# Mutating a minibinder against a cupin domain-containing protein

The target is a cupin domain-containing protein from Pontibacter.

Target sequence: MAFILSGAASKLEKLNTGRTREWLANKQMGTTQTALLENYFDKGGYVPPHYHDTEELLVCLEGNGRIIIKDEQFDFPAGSTAIIPAMTVHEVQNAGDGVMRMLGFFPDAEPKTIWINE

Starting binder: MSRYRRLVASFRRFLRRTSRLSAADQERAARNFNVVAYLLSPAEQDVLLETLAGGASPDEFIAALERLARTSKSRLARRFLRRFIRLLRALFRR

Structure prediction before any mutation:
């Protein structure tokens, strides 16, 4: 049977990098094969260098972002989709003056994030 | 093409050229190398690029990784290099 998740079924997580995230769907919420994450970035908000053990799709829904993979930078404006291969260390930045909104999609109901510390 | 992108691409070509690894094992090695390569300085990346461009054997490439694991000023890079060397040795023994 299909399920409809209301906004009240998820929990907003405010992070110390100017980012608030919300799982829209994951294993705890009833998925078995996928997860969907939404990120809200204040001005100057970012995701530090990290990677996942799966491929990830990033979709910029609002604002202007930037994706950084080591010595390359990629514009990531609203309407863009980025394909992040598994085990690819990347950063995400809000490069604009307003809020940036971004979706992350994973082919794993419990995606793993590995952070790269300086 | 950036130095990082050239390096990770060169390693994938090296795997195709020199190994009898399955496609799955090649992908596992390449994915782990993406992280290792990220952690290397530009100079360290150039060492590996030059090693790969010179047609290194698996043993020669591992030897280059071992030298970097001893000399890198990044503690994190040294740790990931050691783990990666263990992975490569296990895979190439098969």
């Amino acid at each position: 049977m299909a399920f409809i998740l209301s906004g009240a079924a998820s929990k907003l997580e405010k992070l110390n990098t100017g980012r608030t995230r919300e799982w829209l769907a994951n294993k705890q919420m009833g998925t078995t094969q996928t997860a969907l994450l939404e990120n809200y970035f204040d001005k100057g908000g970012y995701v530090p260098p990290h990677y996942h053990d799966t491929e990830e799709l990033l979709v910029c829904l609002e604002g202007n972002g930037r994706i950084i993979i080591k010595d390359e930078q990629f514009d990531f404006p609203a309407g863009s989709t980025a394909i992040i291969p598994a085990m690819t260390v990347h950063e995400v930045q809000n490069a604009g003056d307003g809020v940036m909104r971004m979706l992350g999609f994973f082919p794993d109901a419990e995606p793993k994030t590995i952070w790269i510390n300086e | 093409m950036s130095r990082y992108r050239r390096l990770v691409a060169s390693f994938r070509r090296f795997l195709r050229r020199t190994s009898r690894l399955s496609a799955a094992d090649q992908e596992r090695a390449a994915r782990n190398f993406n992280v290792v390569a990220y952690l290397l300085s530009p100079a360290e990346q150039d060492v590996l690029l030059e090693t790969l461009a010179g047609g290194a054997s698996p043993d020669e490439f591992i030897a280059a990784l071992e030298r970097l694991a001893r000399t890198s000023k990044s503690r994190l890079a040294r740790r990931f290099l050691r783990r990666f060397i263990r992975l490569l040795r296990a895979l190439f023994r098969r």

All structures and binding outcomes here are computed predictions, with no measurements behind them.

## 1. R5Y+V35Y

How does R5Y+V35Y affect the binder's recognition of its target? Predicted recognition suffers badly. In the starting binder, R5 forms a salt bridge with target E72, and V35 nestles against target Y51, M87 and V89. The mutant cannot be placed reliably, perhaps because one tyrosine removes a charge and the other crowds a snug site.

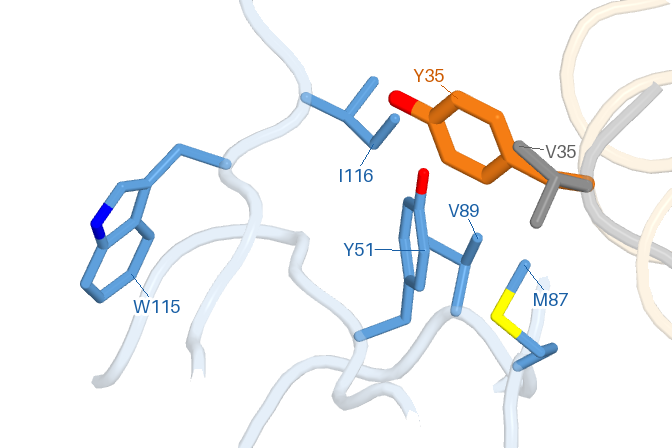
V35Y overlaid on the earlier pose, with the old side chain gray, the new one orange, and target Y51, M87, V89, W115 and I116 blue. Only one of the repeated predictions is pictured each time, with dashes for its possible hydrogen bonds; only those that persist from model to model count as bonds in the text.

## 2. R5N+L76Q

What is the expected effect of R5N+L76Q on binding? Essentially none, so the start remains the running best. Binder N5 trades the salt bridge for a hydrogen bond to target E72. In helix 5, where L76 only grazed the target, Q76 hydrogen-bonds to the backbone of target W115 and N117. Gains and losses may cancel.

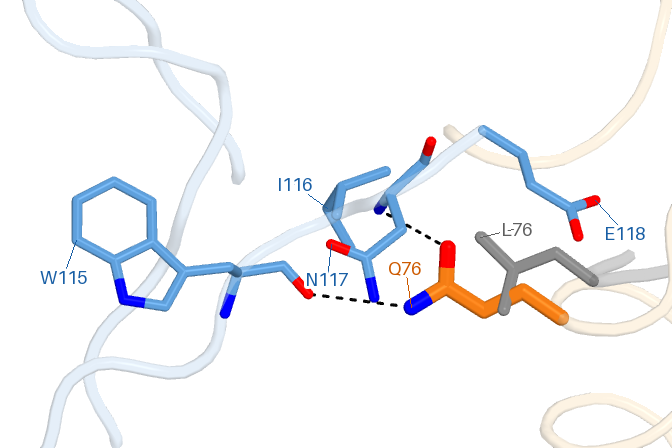
L76Q beside target W115, I116, N117 and E118.

## 3. S2M+R5V+N34M+Q45R

Does S2M+R5V+N34M+Q45R improve binding, or is it a liability? It's predicted to be a serious liability, with no trustworthy pose. Binder N34 and Q45 were marginal contacts, but S2 and R5 both made polar bonds to target E72, which methionine and valine side chains cannot replace.

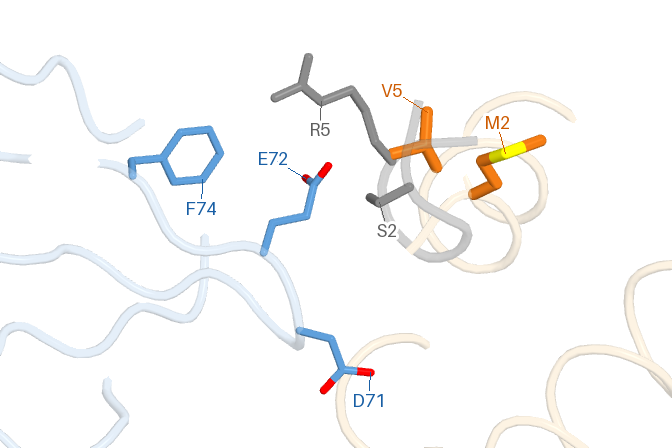
S2M+R5V near target D71, E72 and F74.

## 4. S74G+L76Q

What does S74G+L76Q do to recognition? Predicted recognition improves, and this mutant becomes the running best. Binder Q76 again bonds to the backbone of target W115 and N117 and rests on I116, this time with the binder's R5 intact. Loop position 74 makes no lasting contact before or after, though glycine could contribute through flexibility.

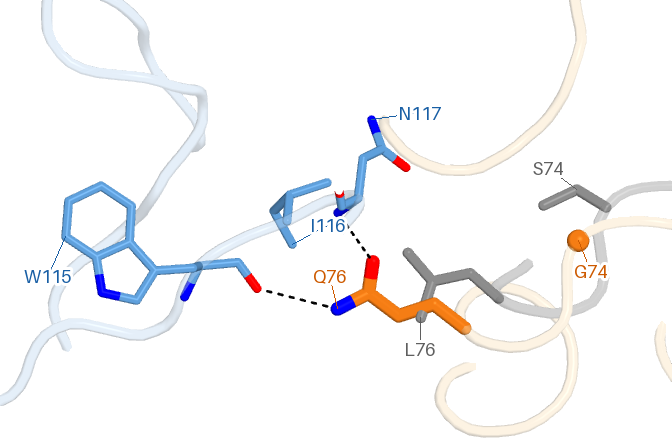
S74G+L76Q with target W115, I116 and N117.

## 5. S2V+R5A+V35T+L39T

What should we expect from S2V+R5A+V35T+L39T? Binding is expected to diminish sharply, and no dependable pose emerges. In the running best, S2 hydrogen-bonds to target D71 and R5 pairs with target E72. The mutations remove those polar groups and put threonines where binder V35 and L39 met greasy surface, plausibly mismatching both regions.

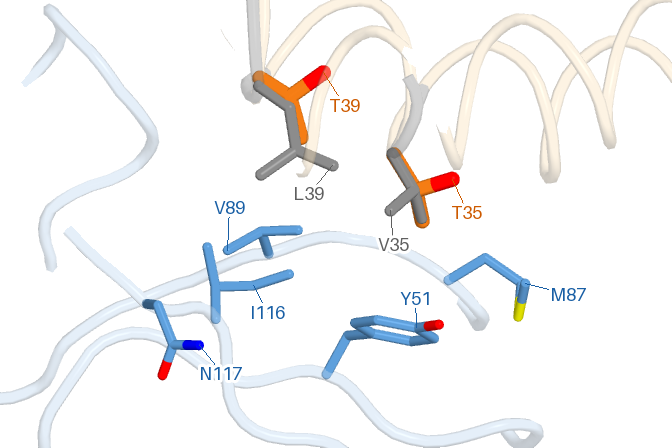
V35T+L39T with target Y51, M87, V89 and I116.

## 6. Y4Q+Q76V

Is Y4Q+Q76V a help or a liability? It's a major predicted liability, leaving the binder's placement uncertain. Binder Y4 lay against target I69 and K70. Glutamine lacks its broad ring, and valine cannot make Q76's side-chain hydrogen bonds, so either loss could matter.

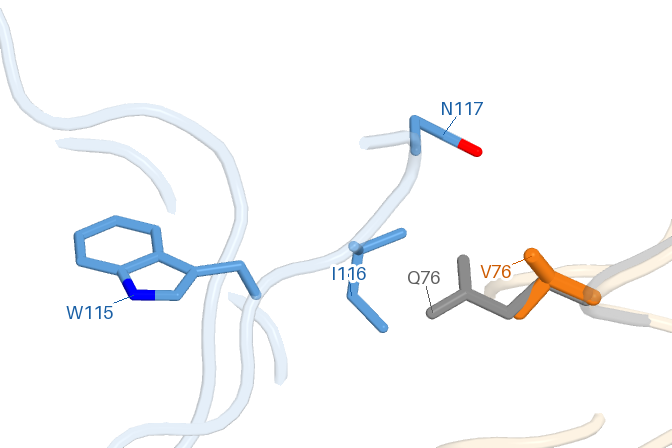
Q76V overlaid on the earlier pose, beside target W115, I116 and N117.

## 7. Y38F+Q76V

How well does the binder recognise its target with Y38F+Q76V? Predicted recognition is far poorer, with no convincing pose. Binder Y38, in helix 2, touched target K70, V89 and I116 and had a backbone hydrogen bond with K70. Phenylalanine removes only the hydroxyl. Q76V, shared with the previous mutant, is a suspect, but neither mutation is tested alone.

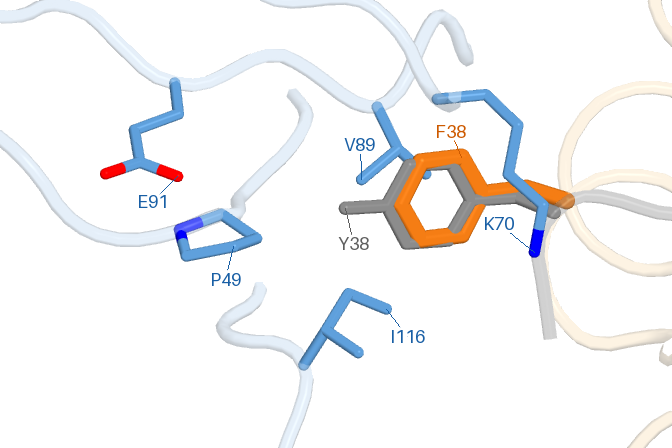
Y38F among target P49, K70, V89, E91 and I116.

## 8. R5E+R31N+L39F+Q76A

How is R5E+R31N+L39F+Q76A expected to affect binding? It is expected to diminish it. Binder E5 brings a like charge close to target E72, and A76 loses steady contact, both plausible costs. Binder N31 keeps target M87 but gives up A86, while F39 still meets target I116.

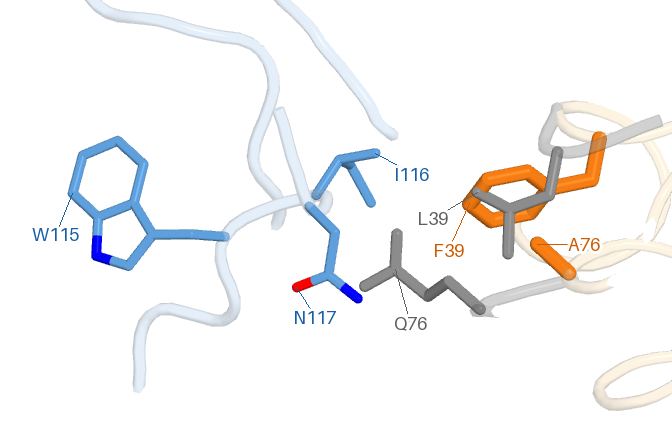
L39F+Q76A near target W115, I116 and N117.

## 9. Y4F+R31Q+E50A+Q76R

Does Y4F+R31Q+E50A+Q76R strengthen binding or hinder it? It's predicted to hinder it. Binder F4 preserves tyrosine's contacts, and position 50 stays off the interface. Binder R76 still bonds to the backbone of target N117 but no longer to W115, and binder Q31 loses target A86. Those losses may explain the decline.

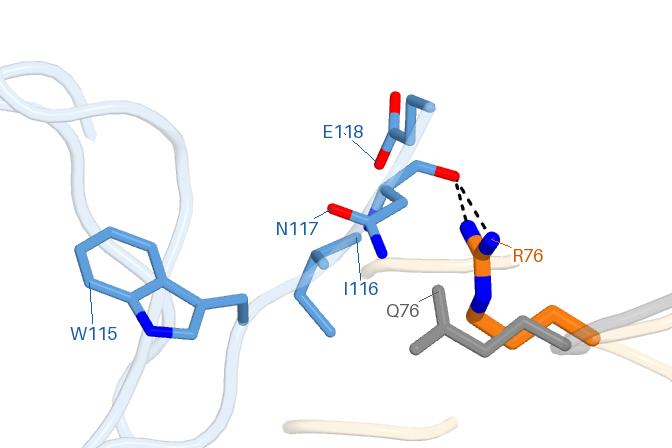
Q76R beside target W115, I116, N117 and E118.

## 10. S2D+Y4F+R31N+L39F

What happens to recognition with S2D+Y4F+R31N+L39F? Modelled recognition suffers greatly, and the binder finds no reliable position. The mutations at 4, 31 and 39 each appeared in mutants that kept a pose, which casts suspicion on S2D. Aspartate may be repelled by target D71 and E72, which serine contacted.

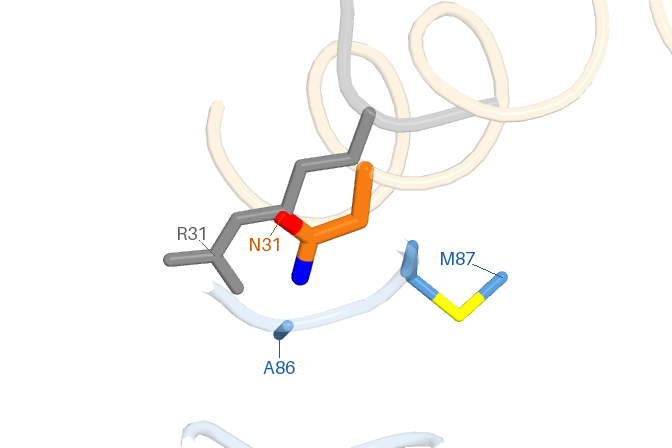
R31N beside target A86 and M87.

## 11. S2Y+R31W+V35F+Q76W

What is the forecast for S2Y+R31W+V35F+Q76W? Binding is expected to fall steeply. Large aromatics replace the binder's hydrogen-bonding S2 and Q76, along with R31 and V35 beside target M87. Crowding and lost bonds are plausible causes, though there is no credible pose to check.

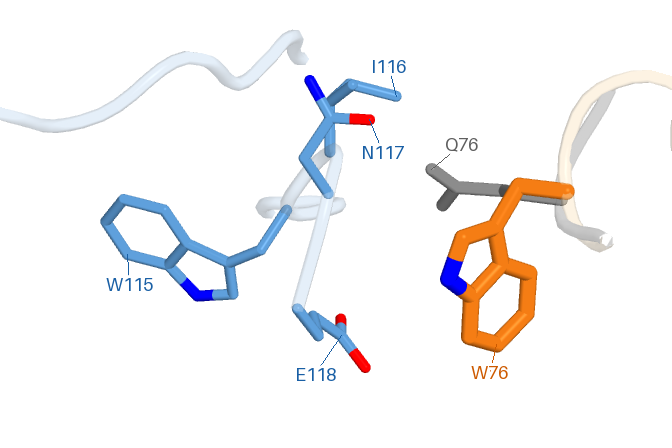
Q76W overlaid on the earlier pose, near target W115, I116, N117 and E118.

## 12. S2N+R5L+V35E+Q76W

Is S2N+R5L+V35E+Q76W an improvement or a liability? It's a severe predicted liability, without a settled pose. Glutamate at binder position 35 would push a charge against hydrophobic target Y51, M87 and V89. Losing the binder's R5 salt bridge and Q76 hydrogen bonds may add to the cost.

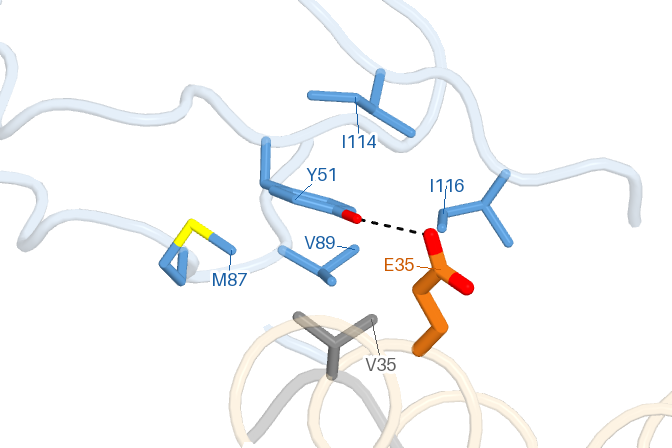
V35E among target Y51, M87, V89, I114 and I116.

## 13. N32H+Q45M

How does recognition respond to N32H+Q45M? Predicted recognition improves, and both mutations join the running best. In binder helix 2, N32 only brushed target M87, whereas H32 lies against it, a pairing in which a flat ring often suits methionine. Binder position 45 skims target K70 before and after, so its share is unclear.

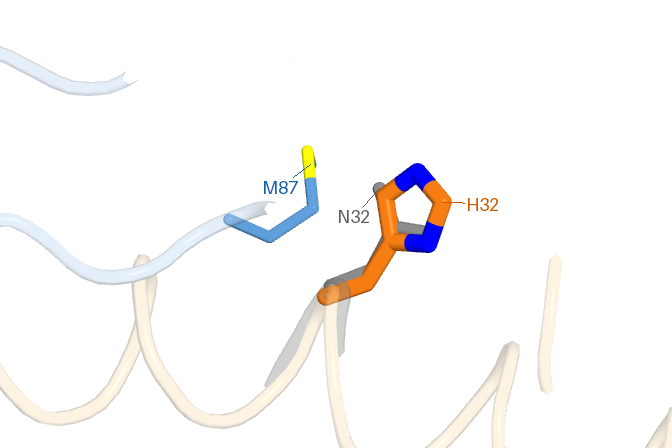
N32H beside target M87.

## 14. R31Q+G54A

What effect should R31Q+G54A have on binding? It is expected to have almost none, and the running best stays. Binder Q31 keeps target M87 and loses A86, while position 54, in helix 3, has no steady contact either way. The A86 contact appears dispensable.

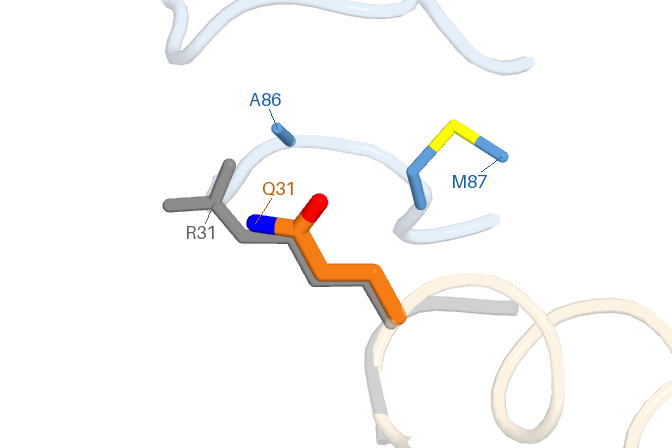
R31Q near target A86 and M87.

## 15. A9R+R31Q+L68I+A90R

Does A9R+R31Q+L68I+A90R help binding or hurt it? It's predicted to help, and all four mutations enter the running best. Binder Q31 again retains only target M87, and positions 9, 68 and 90 make no lasting target contact before or after. The contacts don't explain this gain.

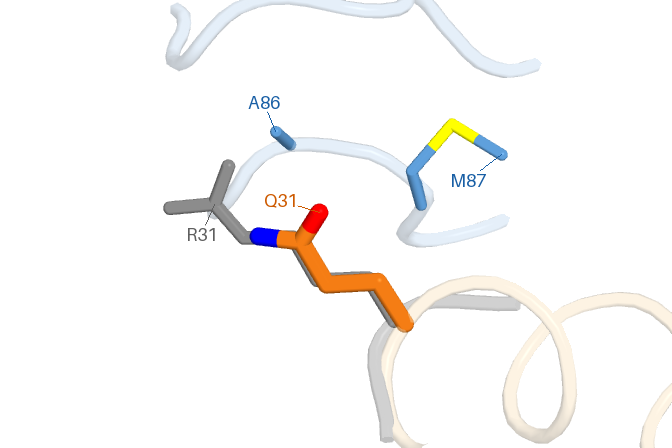
R31Q with target A86 and M87.

## 16. R5L+M45W

How does R5L+M45W change recognition? Predicted recognition suffers heavily, so neither mutation is kept. Binder L5 still touches target E72 but cannot form the salt bridge. Binder W45 now presses on target K70 and D71, and the backbone hydrogen bond between binder L40 and target K70 disappears. The added bulk may disturb that region.

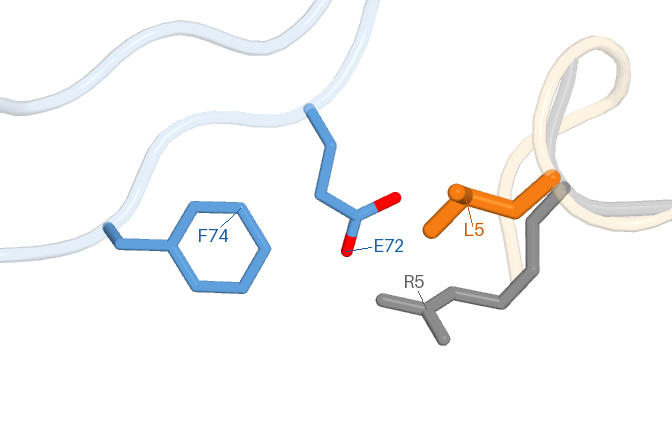
R5L beside target E72 and F74.

## What this target wants from a binder

The overall best is mutant 15, which carries A9R+R31Q+N32H+Q45M+L68I+S74G+L76Q+A90R. It is predicted to bind far better than the start, with a confidently modelled interface.

Final binder: MSRYRRLVRSFRRFLRRTSRLSAADQERAAQHFNVVAYLLSPAEMDVLLETLAGGASPDEFIAALERIARTSKGRQARRFLRRFIRLLRRLFRR

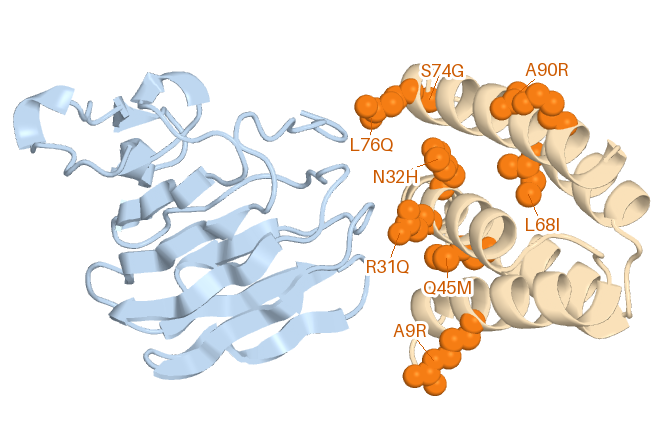
The final complex, with the target pale blue, the binder pale orange and side chains that differ from the start as orange spheres.

Because mutations always come in groups, preferences at single positions are inferences. Facing the target's acidic D71 and E72, the predictions favor a small hydrogen-bonding serine at binder position 2 and a positive arginine at 5. Asparagine at 5 seems tolerable, but every mutant with a hydrophobic or acidic residue at either position fares worse. Nearby, the best design keeps aromatic Y4 against target I69 and K70, and backbone hydrogen bonds link its Y38 and L40 to target K70.

Against hydrophobic target Y51, M87, V89 and I116, the predictions favor a compact, nonpolar V35, surrounded by binder H32, Y38, L39 and F80. Aromatic, polar and charged replacements at 35 all accompany large predicted losses, whereas position 31 accepts arginine or glutamine.

At binder position 76, the predictions favor glutamine, whose amide reaches the backbone of target W115 and N117. They argue against swapping it for alanine, valine, arginine or tryptophan.